Nanobody design against the ribonuclease P protein component from Psychrobacter

A phenylalanine on a target helix offers its ring to a binder, with nonpolar strand residues and several lysines nearby. This site belongs to the protein component of Psychrobacter ribonuclease P, the enzyme that trims precursor tRNAs. All structures and binding outcomes here are a model's predictions, not measurements.

Target sequence: MTDYCYPKAKRLLKPAEFKPVFNQPLFKVHQTHFMAFAYDSDHLQARLGMAITKKKIPTAVARNTIKRIIREQFRHTHAQLPALDVVFILKKSTKALSNEQMRQEISDILSKVISKQRRATAADVKHKDK

Starting nanobody: QVQLQESGGGLVQAGGSLKLSCTASGLSDDILYLGWFRQIARKKREFVASINLIIGFTNYLDSVKGRFIISRDDAKNTLYLQMNSLKPEDTAVYYCAAVDLEYAKNVNTGYQYWGQGTQVTVSS

In silico complex, binder last:
């Protein structure tokens, strides 16, 4: 149990924490309904931000369901995630999507975050070794 | 079709105030930033202020921070710039601008939509 204890993912809550992620993202990743902004804040662990607006998802129950799915996927992926701030937002309403379809988009976004950062890290290591 | 139209420019004495307006039409729900830029004669257009439409935070050029206030009225689709304690170096053509989620690269680059500009002249 203790050898595999998943550390609690940190969350971005204050506007000041979201500001650098939107102002100067390291990169963005897209799916059909979801996207994410990624930012290197020099923290030691990946952190999760969520901005699921009432304009796109009018009911609080639906917004909370979406947020729960994002948190679960983030938590399951956290050990593989780079130490970036990752902010999820909606490009359009998920009214027509099942929970499984939402999970798939969110999982695909997290996979893209991992792969984009691995490429960047590999380039930096080669530069430093010279 | 996105259209941005600035108004409220003019001549003002140093130390005075002026309020610019920008009416917008055709903006999609995917706009990330609304902002103000200015072009001082014979210089490149520079960022002045912006507002993030998702979280609502604002950004300012350091030289105008504390003197300029960006705001908006969602119901009227209007962006404002309240300019206080104006200085002769604030003399410029001021532009309203917007960028969506897909095109935004950072806070001050990649803006897609631009108004025609309004002249602000600050006399000593």
């Amino acid at each position: 149990m203790t050898d595999y204890c998943y550390p609690k993912a940190k969350r971005l809550l204050k506007p000041a924490e979201f500001k650098p992620v939107f102002n100067q993202p390291l990169f963005k990743v897209h799916q059909t309904h979801f996207m994410a902004f990624a930012y290197d804040s020099d923290h030691l662990q990946a952190r999760l931000g969520m901005a699921i607006t009432k304009k796109k998802i009018p009911t609080a129950v639906a917004r909370n369901t979406i947020k729960r799915i994002i948190r679960e996927q983030f938590r399951h992926t956290h050990a593989q995630l780079p130490a970036l701030d990752v902010v999820f937002i909606l490009k359009k309403s998920t009214k027509a999507l099942s929970n499984e379809q939402m999970r798939q988009e969110i999982s695909d976004i997290l996979s893209k975050v991992i792969s984009k950062q691995r490429r960047a890290t590999a380039a930096d290591v080669k530069h430093k070794d010279k | 079709q996105v259209q941005l139209q600035e108004s409220g420019g003019g001549l003002v004495q140093a130390g005075g105030s002026l309020k610019l307006s920008c009416t917008a039409s055709g903006l999609s729900d995917d706009i990330l930033y609304l902002g103000w830029f200015r072009q001082i004669a014979r210089k490149k257009r520079e960022f002045v202020a912006s507002i993030n439409l998702i979280i609502g935070f604002t950004n300012y050029l350091d030289s105008v921070k504390g003197r300029f206030i960006i705001s908006r009225d969602d119901a009227k689709n209007t962006l404002y710039l309240q300019m206080n304690s104006l200085k002769p170096e604030d003399t410029a053509v001021y532009y309203c601008a917007a960028v969506d989620l897909e095109y935004a690269k950072n806070v001050n680059t990649g803006y897609q939509y631009w108004g025609q500009g309004t002249q602000v002249t600050v006399s000593s």

Numbering runs sequentially along each chain, not by an antibody scheme. The phenylalanine is target F22, and the binder's CDR1 and CDR2 gather around it. CDR1 also reaches target K55 and K56, while CDR3 lies against the strands bearing target K28, M35, F37 and I89. Mutations are always in the binder, and each mutant is built on and compared with the current lead, initially the starting nanobody.

F57L changes a CDR2 phenylalanine that rests against K19, F22 and N23 on the target helix. By the model, this mutant is far less likely to bind. No reliable pose emerges. Leucine is still hydrophobic, but probably cannot cover the helix as a broad, flat ring does.

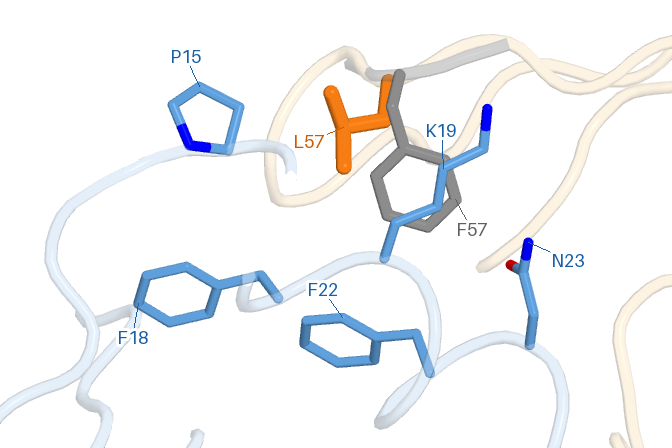
F57L beside target K19, F22 and N23, with the old side chain gray, the new one orange and target residues blue. Here and below, any dashes link polar atoms that lie close in one sampled model; the text counts only contacts that most of the models share.

F57H puts an imidazole in place of the same ring over target K19, F22 and N23. The predicted chance of binding drops sharply, and the model cannot place the binder with confidence. Histidine is flat but smaller and more polar, which suggests that aromaticity alone is not enough.

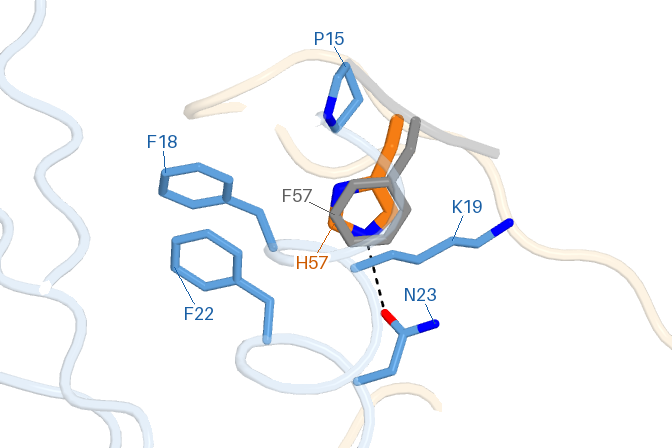
F57H with target F18, K19, F22 and N23.

In CDR3, V107S replaces a valine that leans on target N23 and shares a backbone-to-backbone hydrogen bond with it. The model rates this mutant less likely to bind. Serine keeps no lasting contact, and the binder's D30 loses its salt bridge to target K56. The valine side chain may be what holds the backbone in position for its bond.

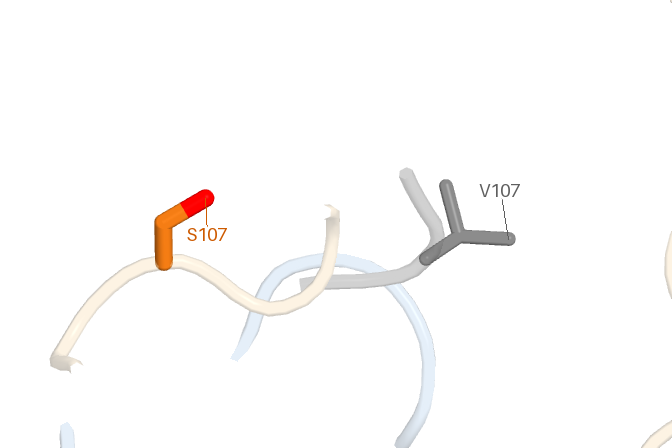
V107S, with the old binder laid onto the new pose and no target residue near enough to draw.

D29W swaps out a CDR1 aspartate that lies against target K55 and forms a salt bridge with it. Binding becomes less likely in the model. Tryptophan touches target K56 and the stretch from L90 to S93, and its backbone bonds to K56. However, the binder's L32 and Y33 stop packing on target F22, and the salt bridge from binder D30 goes too. The bulky ring seems to gain its contacts by shifting CDR1.

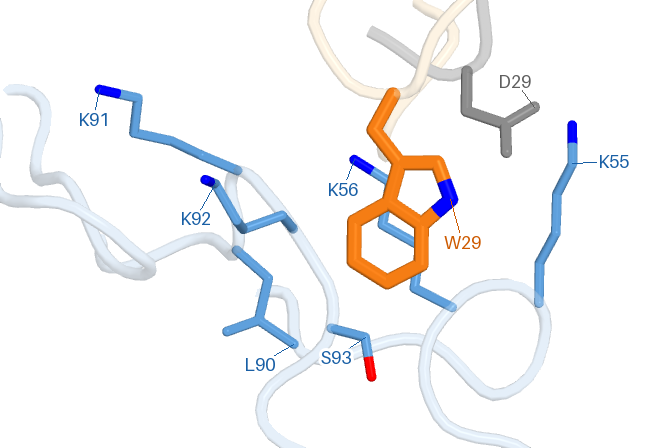
D29W among target K55, K56 and L90 to S93.

I55T alters a CDR2 isoleucine seated on target P15, F18 and F22. The result is much less likely to bind, by the model, and has no dependable pose. Threonine is shorter and brings a hydroxyl to a nonpolar patch, where it would probably lose water without finding a partner.

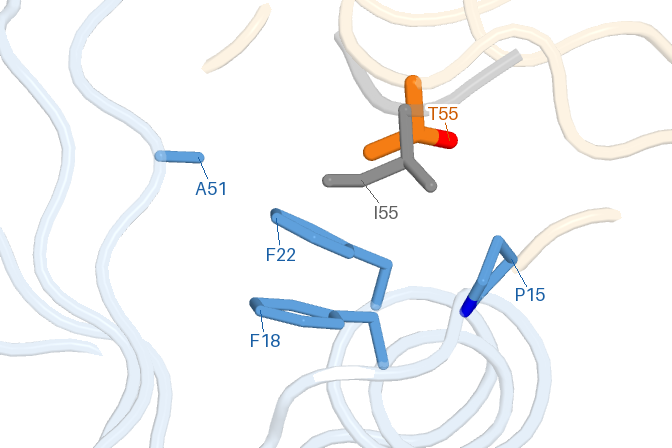
I55T near target P15, F18 and F22, with the mutant laid onto the earlier design's pose.

Y103L exchanges a CDR3 tyrosine that only grazes target K28. The predicted likelihood of binding is essentially unchanged, and the current lead stays. Leucine brushes K28 just as lightly, so this side chain appears to contribute little.

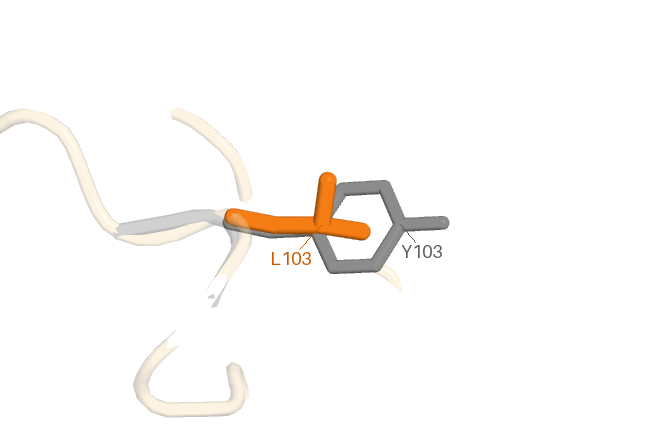
Y103L, with no target residue close enough to show.

The next mutant combines Y33S and N52W. In CDR1, Y33 rests on target F22 and hydrogen bonds to the backbone of F22 and N23, as well as to the N23 side chain. In CDR2, N52 hardly reaches F22. The model finds the pair far less likely to bind and settles on no clear pose. Removing the tyrosine ring could leave a gap and adding tryptophan could crowd the site, but the effects cannot be separated.

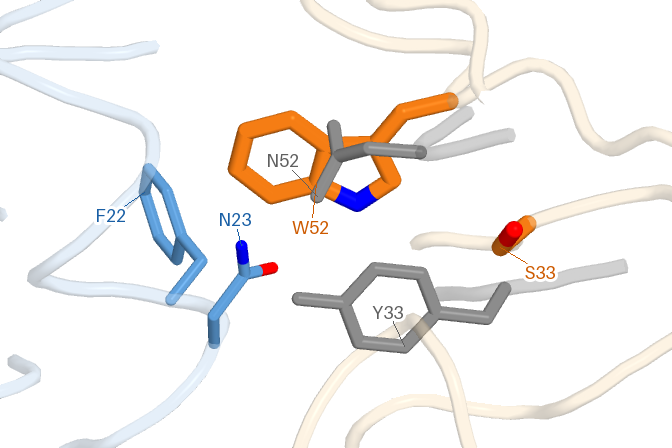
Y33S and N52W next to target F22 and N23.

F57I puts a branched aliphatic side chain where the phenylalanine meets target K19, F22 and N23. Its modelled chance of binding is much lower. Isoleucine retains only K19, and the binder's L32 also comes away from target F22. As with leucine, hydrophobicity without the broad ring seems insufficient.

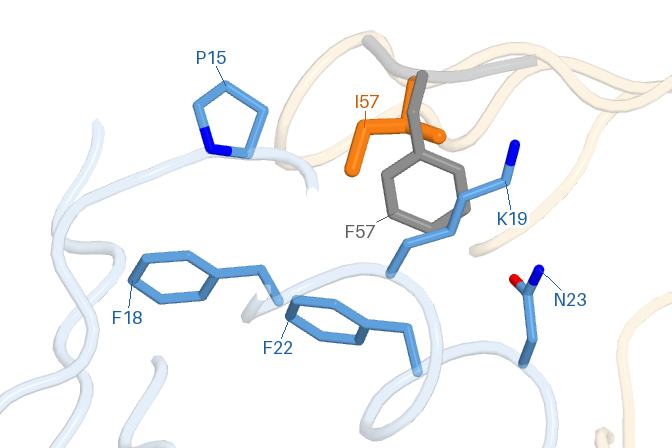
F57I against the target helix at K19, F22 and N23.

I54H changes another CDR2 residue in contact with target F22. This mutant is less likely to bind, by the model. Histidine lies against target T53 and I89 instead, and its rigid polar ring may fit poorly between the helix and the strands.

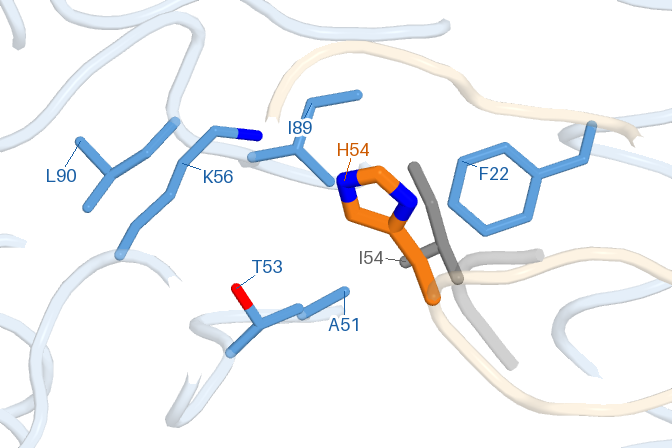
I54H with target F22, T53 and I89.

I54T and Y103R come together, replacing that isoleucine on target F22 and the tyrosine that skims target K28. The model sees binding as about equally likely, so neither is kept. Threonine touches target I89, arginine finds no stable partner, and the salt bridges from binder D29 and D30 disappear. Position 54 apparently tolerates a small branched residue, although the paired mutation leaves some doubt.

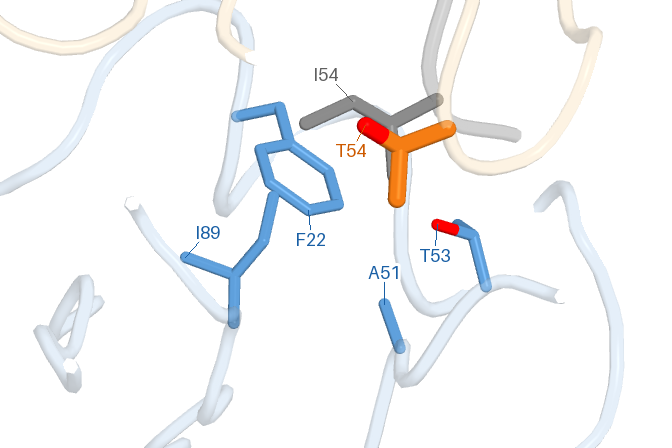
I54T near target F22, A51, T53 and I89.

D30Y with E102S removes acidic side chains from CDR1 and CDR3. D30 forms a salt bridge with target K56. E102 forms one with target K91, hydrogen bonds to target H30 and bonds through its backbone to target K28. Predicted binding hardly moves, and the current lead stands. Tyrosine settles against target K91 and K92, while serine makes only faint contact with K28 and H30. Either the new packing offsets the losses, or these exposed charge pairs are worth little.

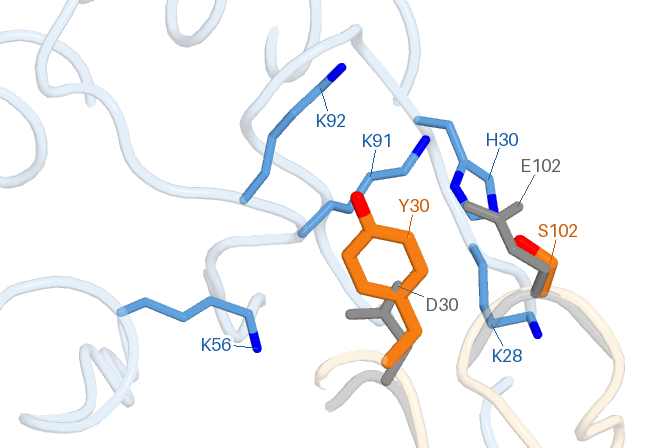
D30Y and E102S with target K28, H30, K56, K91 and K92.

I55M is paired with A104V. The isoleucine sits on target P15, F18 and F22, and the CDR3 alanine makes a backbone hydrogen bond to target K28. By the model, this mutant is more likely to bind, and it becomes the current lead with both mutations. Methionine lies on F18 and F22, while valine keeps the K28 bond and adds contact with target F37. A flexible chain on the helix and extra nonpolar bulk on the strand could each help, but neither is tested alone.

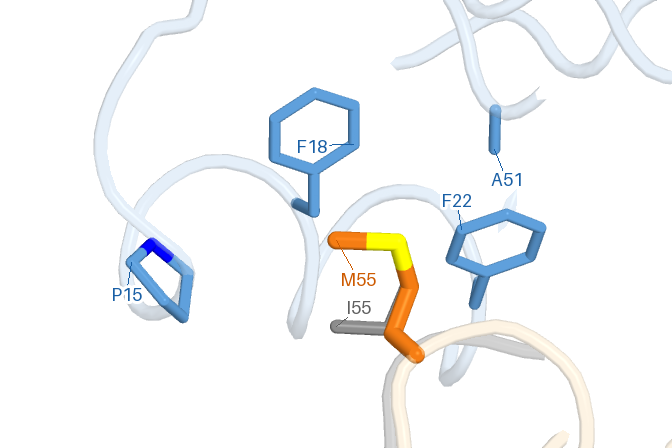
I55M beside target P15, F18 and F22.

Y33F and L101F follow. Y33 at this stage hydrogen bonds to target N23 and the backbone of target F22. L101, in CDR3, covers target M35, F37, I89 and K91 and bonds through its backbone to K28. The pair is neither more nor less likely to bind in the model and is not retained. F33 trades hydrogen bonds for packing on F22 and N23, while F101 keeps the leucine's contacts except F37. The tyrosine hydroxyl looks dispensable, unless the mutations offset each other.

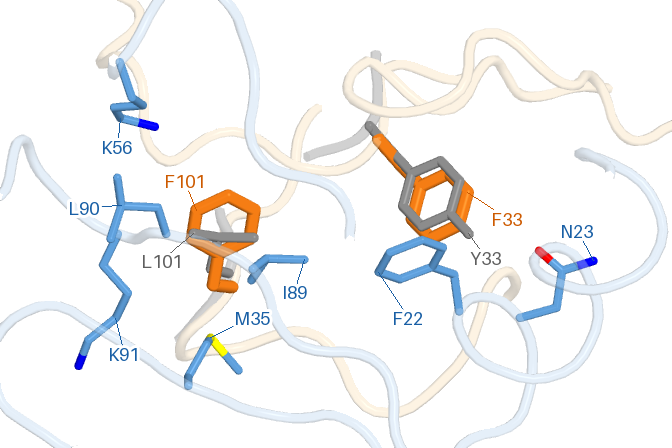
L101F and Y33F with target F22, N23, M35, I89 and K91.

Y33H changes only the tyrosine that bonds to target N23 and the F22 backbone. The predicted chance of binding rises, and this mutant takes over as the current lead. Histidine gives up N23 but both bonds to the F22 backbone and packs against that residue. A shorter ring with its own hydrogen-bonding nitrogen may do both jobs more comfortably.

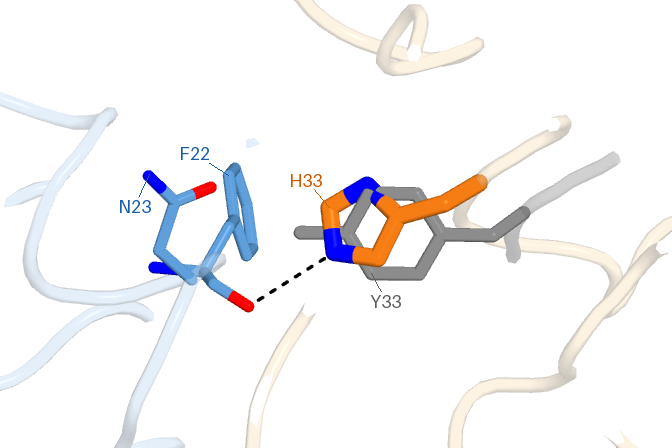
Y33H beside target F22 and N23.

D30N turns the aspartate paired with target K56 into a neutral amide. The model judges it more likely to bind, so it joins the current lead. Asparagine hydrogen bonds to K56 and to the backbone of target K91, and also packs on K91. Unlike a charged aspartate, the amide can donate a hydrogen bond, which may explain the gain even as binder L101 loses its contacts with target K28 and F37.

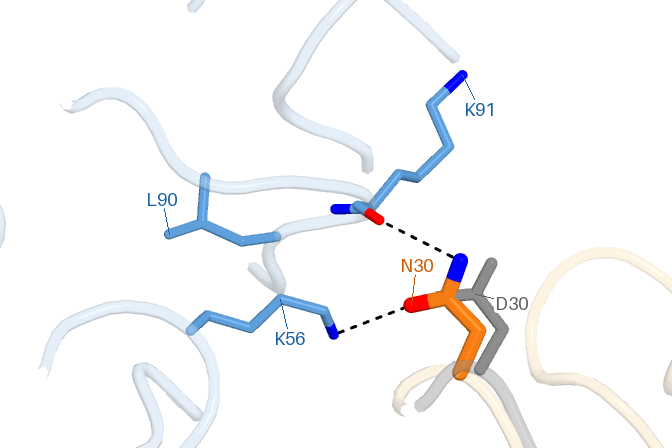
D30N with target K56, L90 and K91.

F57Y adds a hydroxyl to the ring that now rests on target K19 and F22. Binding is about as likely as before, by the model, and phenylalanine stays. Tyrosine preserves that packing, touches target N23, and hydrogen bonds to N23 and the K19 backbone. Since these extra bonds bring no clear gain, the six-membered ring probably does the work.

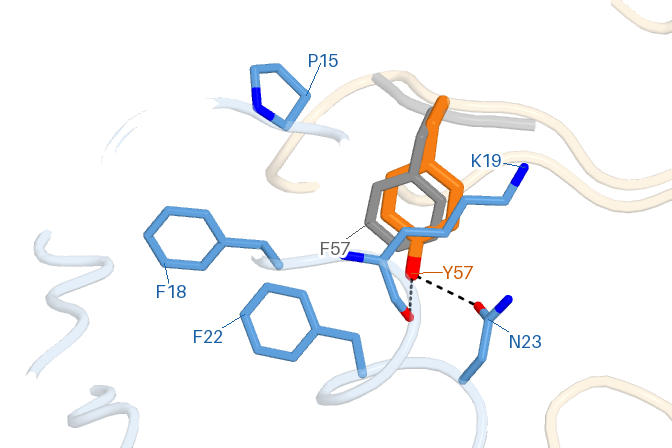
F57Y over target K19, F22 and N23.

F57G removes the side chain lying on target K19 and F22 altogether. The modelled likelihood of binding falls steeply, and no trustworthy pose remains. Glycine presumably leaves the helix uncovered and may loosen CDR2 as well.

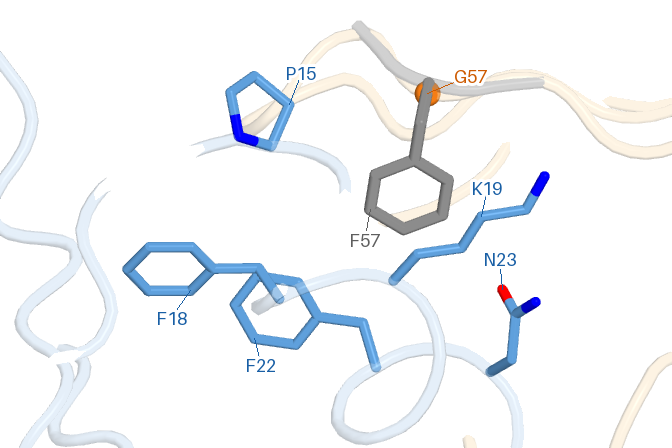
F57G near target K19, F22 and N23, with the mutant superposed on the earlier design's pose.

M55V comes with E102F. The methionine now touches target P15, F18 and F22, while the glutamate lies against target H30 and K91 and bonds through its backbone to K28. Together they make binding far less likely in the model, which finds no convincing pose. Valine may be too short for the helix patch, as threonine may have been, but a bulky phenylalanine among polar residues could also be responsible.

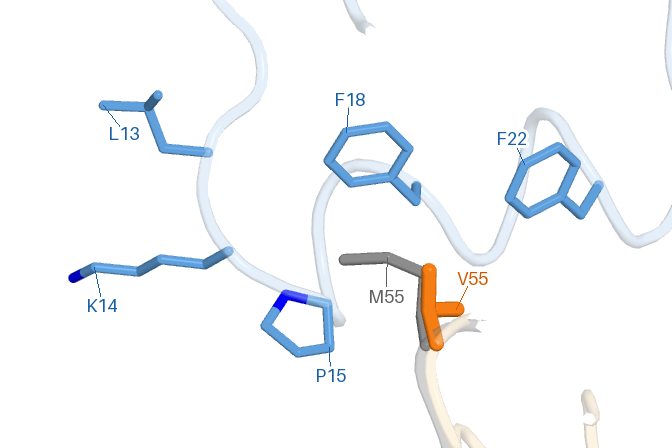
M55V near target P15, F18 and F22, with the mutant placed on the earlier design's pose.

The best design overall carries D30N, Y33H, I55M and A104V. By the model, it is far more likely to bind than the starting nanobody, and its interface is predicted with confidence.

Final nanobody: QVQLQESGGGLVQAGGSLKLSCTASGLSDNILHLGWFRQIARKKREFVASINLIMGFTNYLDSVKGRFIISRDDAKNTLYLQMNSLKPEDTAVYYCAAVDLEYVKNVNTGYQYWGQGTQVTVSS

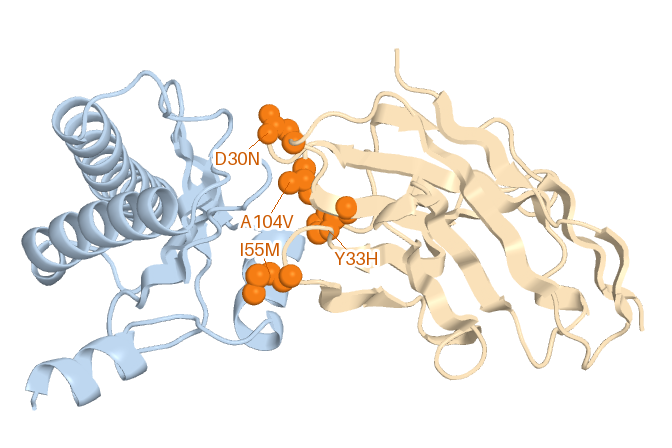
The whole final complex, with the target pale blue, the binder pale orange and side chains that differ from the start as orange spheres.

The predictions favor close coverage of the target helix around F22. Binder position 57 needs a six-membered aromatic ring, phenylalanine or tyrosine, over target K19 and F22. Position 55 wants a long nonpolar side chain, methionine or isoleucine, on target P15, F18 and F22. At position 33, histidine is preferred, combining packing with a bond to the F22 backbone.

Around that core, the model favors a neutral amide at binder position 30, between target K56 and K91, and valine at 107 against target N23. The best design covers the target strands with L101 on M35 and I89 and V104 on F37, and anchors CDR3 to K28 through backbone hydrogen bonds. Binder position 103 appears tolerant.

The predictions argue against aliphatic, small or imidazole side chains at binder position 57, short ones at 55, histidine at 54, tryptophan at 29 and serine at 107. Although the site is rich in lysine, a close fit and well-placed hydrogen bonds appear to count for more than salt bridges.